# Fitting a nanobody to a glyoxalase family protein

How does a binder grip a surface where oily side chains, charged groups and exposed backbone lie side by side? Covering nonpolar atoms is usually favorable, but a polar group that loses its surrounding water needs a new partner. This is the problem posed to a nanobody (VHH) by a site on a glyoxalase/bleomycin resistance/extradiol dioxygenase family protein.

Target sequence: MNIAHVALWTRSLDAQVQFWETVFGGRSNDRYVSKNRPGFKSHFITLDDGPTIELMTLPGLPSAPSHPEFVGWAHIAINVGSKAQVDSMAAQAQASGSLLSAPRMTGDGFYEAVIADPDGNRIELVGA

Starting nanobody: EVQLVESGGGLVQTGGSLRLSCTASGSISNFVKMGWYRQVPGTQYELVAGIFGKDLAFYEDSVKGRFTISRDNAKNTLYLQMNSLKPEDTGMYYCAGLDKETRRYSWGQGTQVTVSS

A model of the two together, with the target as the first chain:
Amino acid sequence: MNIAHVALWTRSLDAQVQFWETVFGGRSNDRYVSKNRPGFKSHFITLDDGPTIELMTLPGLPSAPSHPEFVGWAHIAINVGSKAQVDSMAAQAQASGSLLSAPRMTGDGFYEAVIADPDGNRIELVGA
Amino acid sequence: EVQLVESGGGLVQTGGSLRLSCTASGSISNFVKMGWYRQVPGTQYELVAGIFGKDLAFYEDSVKGRFTISRDNAKNTLYLQMNSLKPEDTGMYYCAGLDKETRRYSWGQGTQVTVSS
Repeated sequence: MNIAHVALWTRSLDAQVQFWETVFGGRSNDRYVSKNRPGFKSHFITLDDGPTIELMTLPGLPSAPSHPEFVGWAHIAINVGSKAQVDSMAAQAQASGSLLSAPRMTGDGFYEAVIADPDGNRIELVGA
Repeated sequence: EVQLVESGGGLVQTGGSLRLSCTASGSISNFVKMGWYRQVPGTQYELVAGIFGKDLAFYEDSVKGRFTISRDNAKNTLYLQMNSLKPEDTGMYYCAGLDKETRRYSWGQGTQVTVSS
């Protein structure tokens, strides 16, 4: 078995779509607009491999808690292929102001950085 | 604790232009997203234009091609250039920023934009 997709709620659907397309080279399907749930809209983002990313919005979504850590899904980790790619993407994120943690070797041998998405969600960039 | 103060609102005729400014009491560099939101009477807040990081701009469909968002971190200021204004653009415009580390939004008090026919 495998993960088919991961999903997130956002108040800024267009920002999330542009973020995944620009930062990760993802490909979005056409916007789905629900007839049964007024105001529900979604996109699926496809990367080269792995699960798709489902981006969803509804009117009146409450904000996430204003804490860096809270009970729930903490982050997603994206394998970007190499240490060089982690460095390149982290440099772009630093220049844009979205870098949360600079590239480093973890204790278990992974090379990673952490960036923020348009809703402040944490995304780990992992190299080989 | 960074405070945001909007300015540049006012009364303008259809087809006119306004430039909104949002000046911060401190550095805006920790805001991973900044944006302009509007509330028209009897409606919810809607995002008009936003900027992720330094230069990834995004817009509500109704304003694309007419409005331009920009941020100047050296001046701690966010701008919204509004051209070809329409009566439906009337509303209270708010500046907001999302702190990347705390995930907390900071909001301004709003500036009124009124577009007459």

The structures and outcomes here all come from computational prediction, and no binding has been measured. Numbering runs sequentially along each chain and follows no antibody scheme. Each step makes its mutations in the reference, meaning the best design so far.

## F58M/Y59M

In the binder's CDR2 loop, F58 rests against target A15, while Y59 only grazes target D14. Does the F58M/Y59M variant bind more tightly than the starting reference?

No, predicted binding is far weaker, and the model cannot place the variant reliably. Replacing two rings with flexible chains may cost packing or loop support, but the effects of the two mutations cannot be separated.

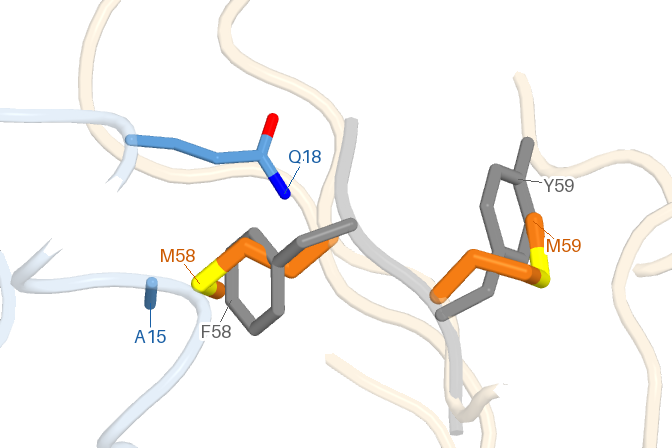
F58M/Y59M is overlaid on the reference pose near target A15 and Q18, with old side chains gray, new ones orange and target residues blue. The close-ups each come from a single predicted structure, whose polar contacts are dashed; only those that persist from model to model count as bonds in the text.

## G53L/R104N

Binder G53 in CDR2 brushes target S96, and binder R104 in CDR3 lies against target S66. How does G53L/R104N stack up against the reference?

It falls far behind in the prediction, with no dependable binding geometry. Glycine allows tight spacing and unusual backbone angles, so leucine may strain the loop, although the shorter side chain at 104 could also contribute.

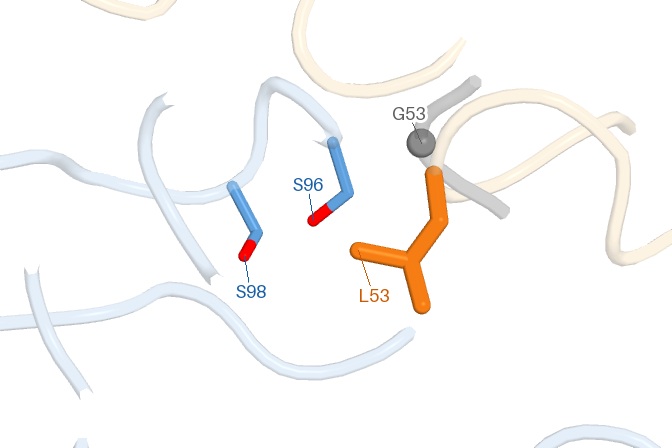
G53L is shown beside target S96 and S98.

## F52N/G53S

The ring of binder F52 nestles among target F19, S98, A116, D117 and P118, while its neighbor G53 hardly reaches target S96. Should we expect F52N/G53S to boost binding?

No, expect a steep decline. No convincing complex emerges. A small polar amide is probably a poor substitute for a ring with so much target surface around it, though this step does not test that mutation alone.

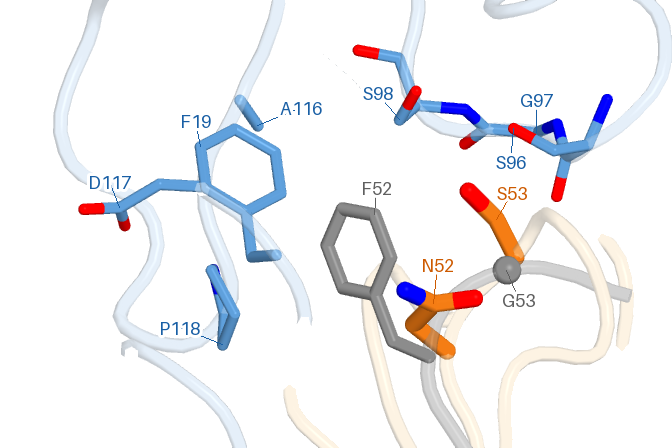
F52N/G53S is overlaid on the reference pose among target F19, S96, S98 and P118.

## F52V/F58L

Binder F52 occupies the patch around target F19 and P118, and binder F58 covers target A15. Does F52V/F58L tighten binding?

No, modelled binding is much weaker, and the nanobody's position becomes uncertain. Both replacements are hydrophobic, which suggests that size or a flat aromatic shape also matters at one or both positions.

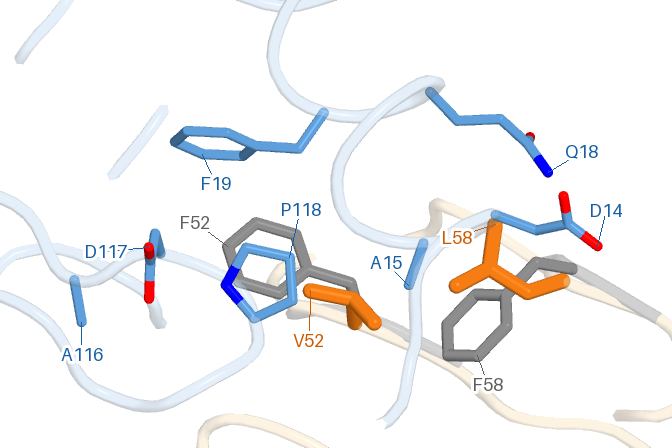
F52V/F58L is superimposed on the reference pose near target A15, Q18, F19 and P118.

## G53R/K100R

Binder G53 skims target S96. In CDR3, K100 hydrogen-bonds to the backbone of target G97 and L99 and leans on target L100. How does G53R/K100R compare with the reference?

It is predicted to trail badly and has no trustworthy placement. Arginine may crowd position 53, or its broad tip may fit poorly where lysine's compact amine meets the target backbone.

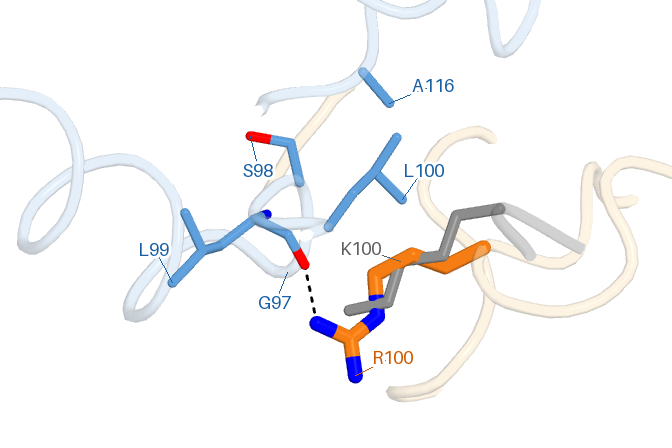
K100R appears with target G97, S98, L99 and L100.

## F52Y

Binder F52 contacts target F19, S98, A116, D117 and P118 with a purely nonpolar ring. Is F52Y, which adds a hydroxyl, likely to help?

Yes, a boost is predicted, and F52Y enters the reference. Tyrosine still presses against target F19, D117 and P118 and now hydrogen-bonds to the backbone of target A116. Keeping the ring while satisfying a backbone polar group probably explains the gain. Elsewhere, the backbone of binder K54 gains a hydrogen bond to target S96, and binder R103 loses its contact with target F70 and its close approach to the positive charge of target R122.

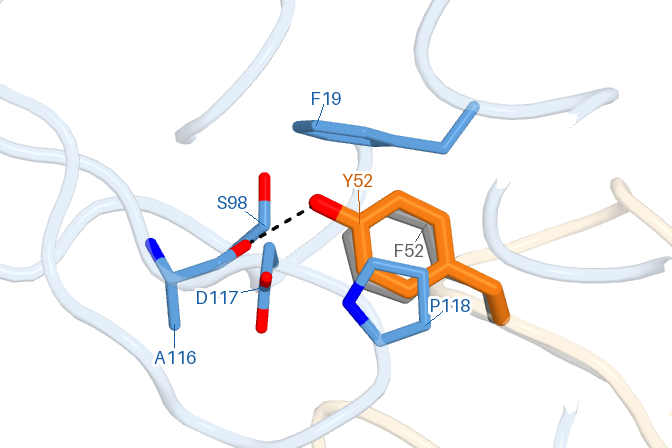
F52Y is shown among target F19, S98, A116, D117 and P118.

## K100L/E101V

Binder K100 bonds to the backbone of target G97 and L99 and lies along target G97, S98 and L100. Binder E101 only grazes target P68 and L100. Does K100L/E101V bind more tightly than the reference?

No, computed binding is far weaker, with no reliable arrangement of the two proteins. A leucine side chain cannot donate lysine's hydrogen bonds, which is a plausible cause, though E101V may share responsibility.

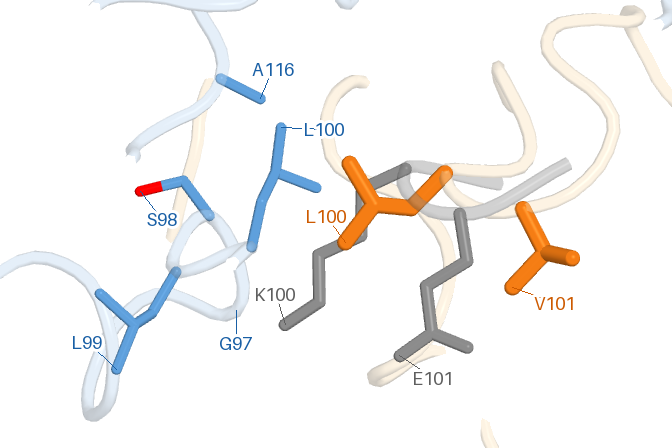
K100L/E101V is shown beside target G97, S98, L99 and L100.

## K33F/R104K

In CDR1, binder K33 forms a salt bridge with target D119, hydrogen-bonds to target S12 and the P118 backbone, and rests on that proline. Binder R104 touches target S66. Where does K33F/R104K stand against the reference?

It comes out ahead in predicted binding, and both mutations are kept. F33 retains only the packing on target P118, while K104 still meets target S66. Binder R103 trades contacts with target G120 and N121 for H67 and F70, and again nears the charge of target R122.

Aromatic rings pack well on proline, and lysine's polar bonds may scarcely have repaid the cost of shedding water. Neither mutation is isolated, however, so the gain belongs to the pair.

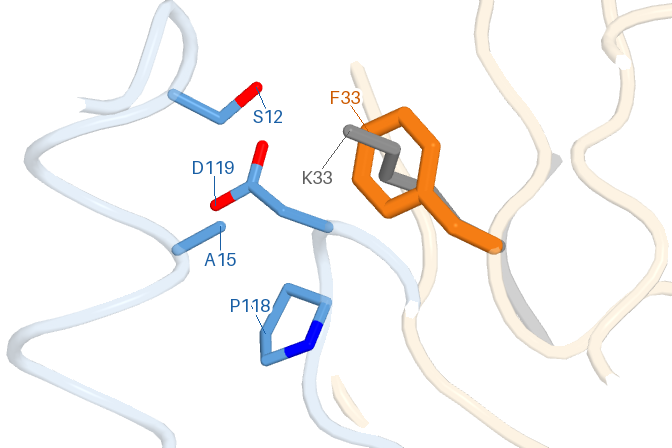
K33F appears with target S12, A15, P118 and D119.

## L98I/R103F

In CDR3, binder L98 sits against target D119. Binder R103 lies against target H67, F70 and the like-charged R122, and hydrogen-bonds to the target's G120 backbone. Should L98I/R103F improve binding?

No, expect a large decline. I98 still touches target D119, and F103 meets target P68, G120 and R122, but the G120 hydrogen bond disappears, as does a bond from the binder's K54 backbone to target S96. Arginine's reach and hydrogen bonding may outweigh its charge repulsion, or the branching of isoleucine may disturb the loop.

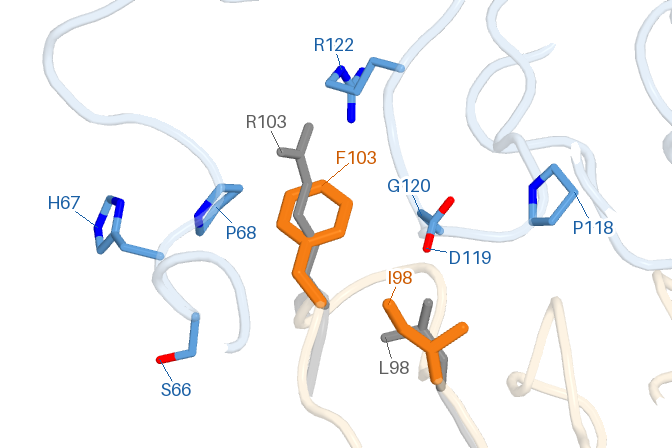
L98I/R103F is shown near target H67, P68, D119, G120 and R122.

## L98N

Binder L98 offers a nonpolar surface to target D119. Does L98N, a polar replacement of similar size, bind more tightly?

No, predicted binding is weaker, even though N98 hydrogen-bonds to the backbone of target P118 and D119. Binder F33 also picks up target A15, while binder R103 loses target H67. The new bonds probably fail to repay the loss of leucine's packing and the cost of taking an amide out of water.

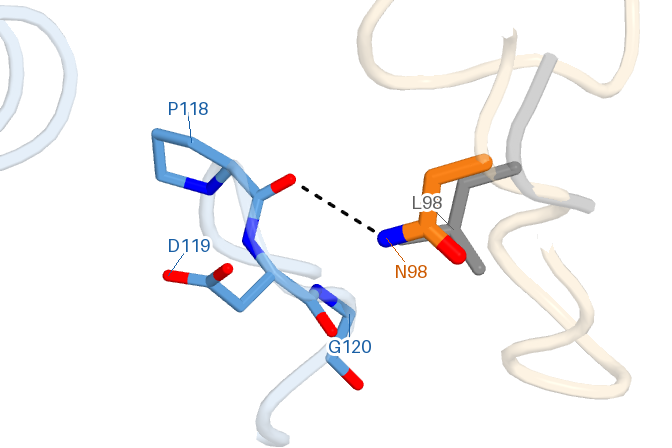
L98N is shown beside target P118, D119 and G120.

## L56M/Y105E

Binder L56 in CDR2 touches target T22, whereas Y105 in CDR3 has no consistent partner on the target. How does L56M/Y105E measure up?

It moves ahead in the prediction and becomes the reference. M56 spans target Q18 and T22 along a helix, and E105 forms a salt bridge with target R11 and a hydrogen bond with target S63. Methionine's longer reach, the matched charges, or both could explain the gain. It comes despite binder R103 losing its bond to target G120 and binder K104 leaving target S66.

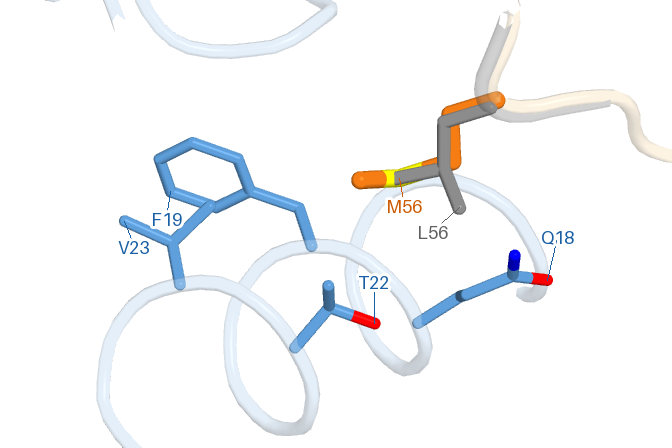
L56M appears with target Q18, F19, T22 and V23.

## Y52N

Binder Y52 now fits against target F19, S98, D117 and P118, with hydrogen bonds to target S98 and the A116 backbone. Can we expect a boost from Y52N?

No, expect a sharp drop, with the model unable to settle on a complex. This lone mutation shows how much position 52 matters. Asparagine can form hydrogen bonds, but it is probably too small to fill the ring's space or reach the same partners.

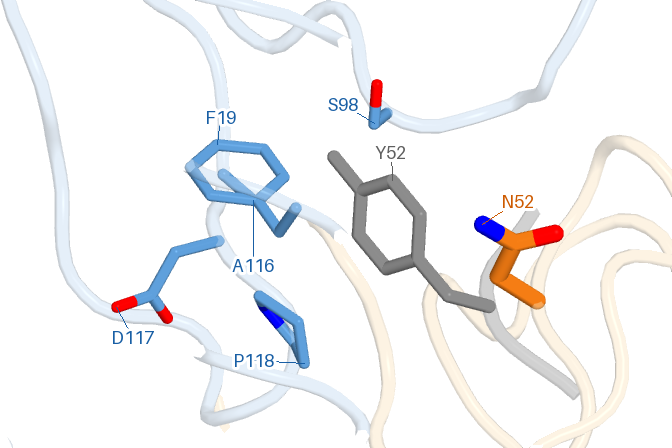
Y52N is shown among target F19, S98, A116, D117 and P118.

## F33Y/L98E

Binder F33 and L98 rest on the adjacent target residues P118 and D119, respectively. Does F33Y/L98E hold the target more tightly?

No, modelled binding is far weaker. Both new side chains engage target R11 instead, Y33 by packing and E98 by a salt bridge, and binder Y52 loses its hydrogen bond to target S98. A carboxylate near target D119 may be repelled and shift the interface, although the added hydroxyl at 33 could also play a part.

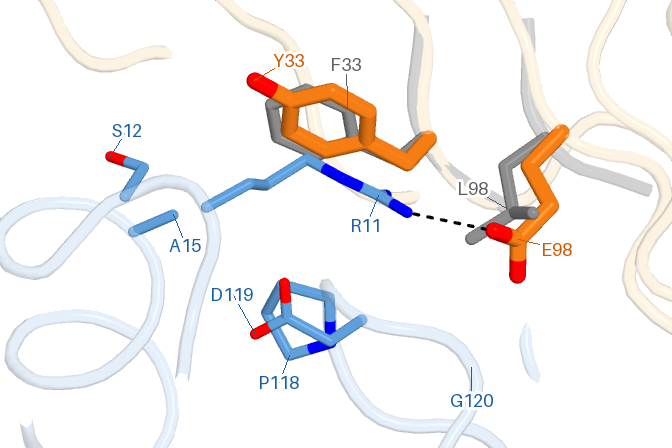
F33Y/L98E is shown near target R11, S12, P118 and D119.

## Y52F/R103D

Binder Y52 hydrogen-bonds to target S98 and the A116 backbone, while binder R103 lies against target H67, F70 and the positive R122. How does Y52F/R103D fare against the reference?

It lands far behind in predicted binding. D103 touches target S66 and forms a salt bridge with target R122, but the H67 and F70 contacts vanish, along with hydrogen bonds from the backbone of binder K100 and E101 to target R122. F52 keeps the ring packing without the hydroxyl's bonds. Together these losses apparently outweigh the new charge pair.

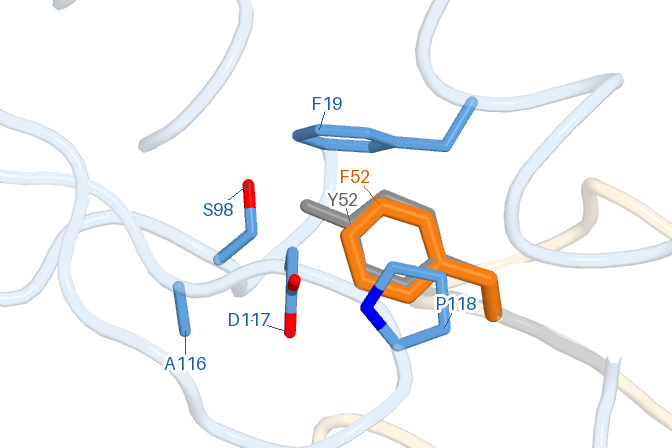
Y52F appears with target F19, S98, A116, D117 and P118.

## Y52R/G53Q

Binder Y52 fills the patch by target F19 and P118, and binder G53 lightly contacts target S96. Is Y52R/G53Q likely to strengthen binding?

No, a severe decline is predicted, and no clear docking arrangement remains. Arginine would bring a charge into a space that seems suited to a neutral ring, and glutamine may add crowding next to it.

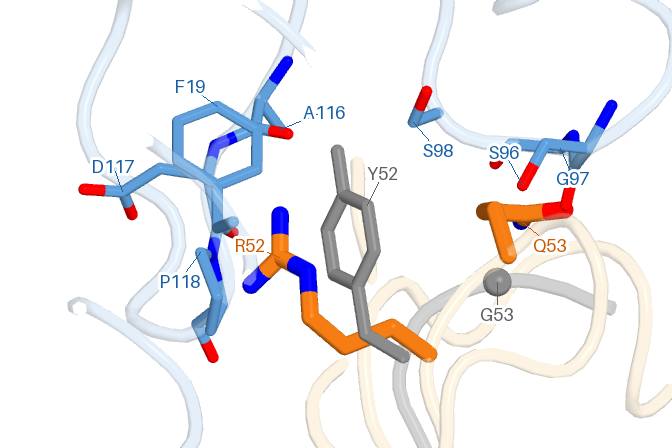
Y52R/G53Q is overlaid on the reference pose among target F19, S96, S98 and P118.

## V32E/R103K

Binder V32 in CDR1 tucks against target S98 and A116, and binder R103 meets target H67, F70 and R122. Does V32E/R103K bind more tightly?

No, computed binding is much weaker, and the placement is too uncertain to read contacts from. Burying a charge in valine's place is a likely penalty, though lysine may also pack less well than arginine.

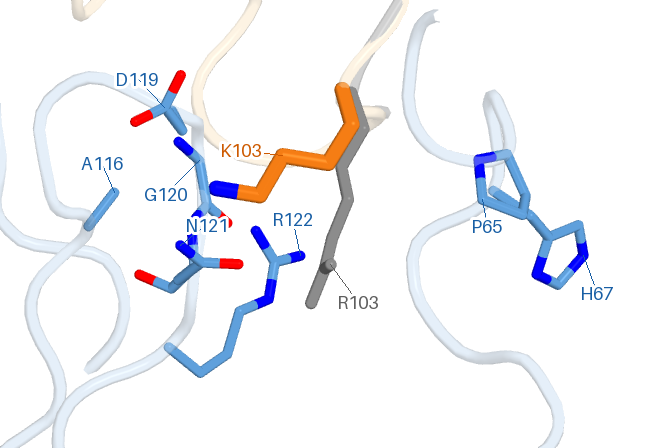
R103K is superimposed on the reference pose near target H67, G120, N121 and R122.

## G53S/F58D

Binder G53 just reaches target S96, while binder F58 now lies across target D14, A15 and Q18. How does G53S/F58D stack up?

It is predicted to fall behind. S53 settles against target S96, and D58 hydrogen-bonds to the backbone of target A15 but brings its negative charge close to target D14. Repulsion and lost ring packing may explain the decline, as may a shift in CDR2, where binder Y52 loses its bond to target S98.

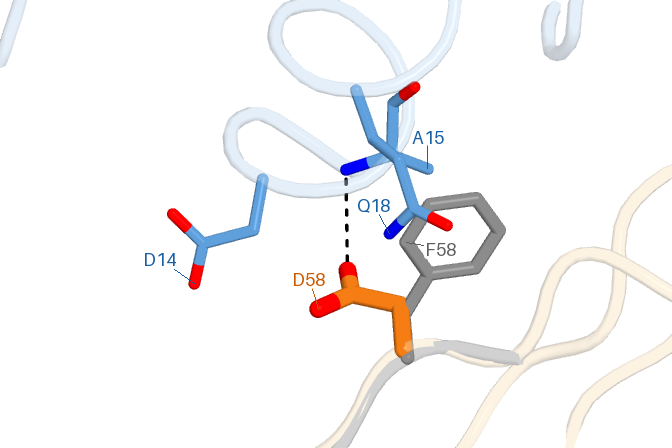
F58D is shown beside target D14, A15 and Q18.

## What does this target want from a binder?

The best design is the reference set by the L56M/Y105E step. It carries K33F/F52Y/L56M/R104K/Y105E, has a confidently modelled interface, and is predicted to bind far better than the starting nanobody.

Final nanobody: EVQLVESGGGLVQTGGSLRLSCTASGSISNFVFMGWYRQVPGTQYELVAGIYGKDMAFYEDSVKGRFTISRDNAKNTLYLQMNSLKPEDTGMYYCAGLDKETRKESWGQGTQVTVSS

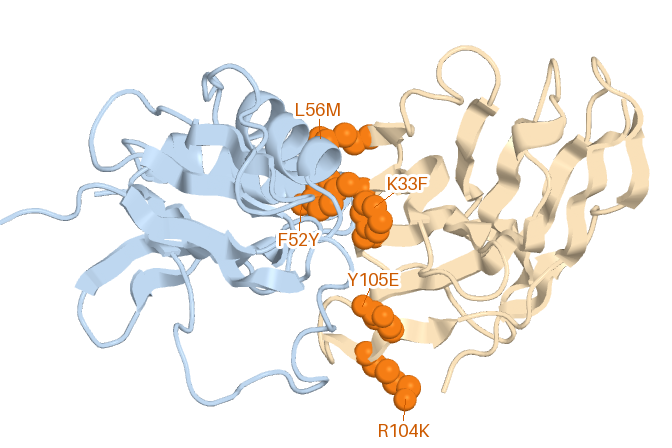
The whole final complex shows the target in pale blue, the binder in pale orange and the side chains that differ from the start as orange spheres.

The predictions most clearly favor tyrosine at binder position 52, with its ring against target F19 and P118 and its hydroxyl at the target's A116 backbone. They also prefer leucine to asparagine at binder position 98, beside target D119.

The remaining evidence comes from paired mutations and is less certain. On the binder, it favors nonpolar side chains at V32, F33, M56 and F58, with glycine at 53. It also favors K100 to bond with the target backbone, R103 to lie along target H67 and F70, and E105 to pair with target R11. Lysine is acceptable at 104.

The predictions disfavor removing the ring at binder position 52. Variants with bulk at 53, or with acids at 32, 58, 98 or 103, also fare poorly. At this site, a new hydrogen bond or salt bridge appears most useful when the central packing stays in place.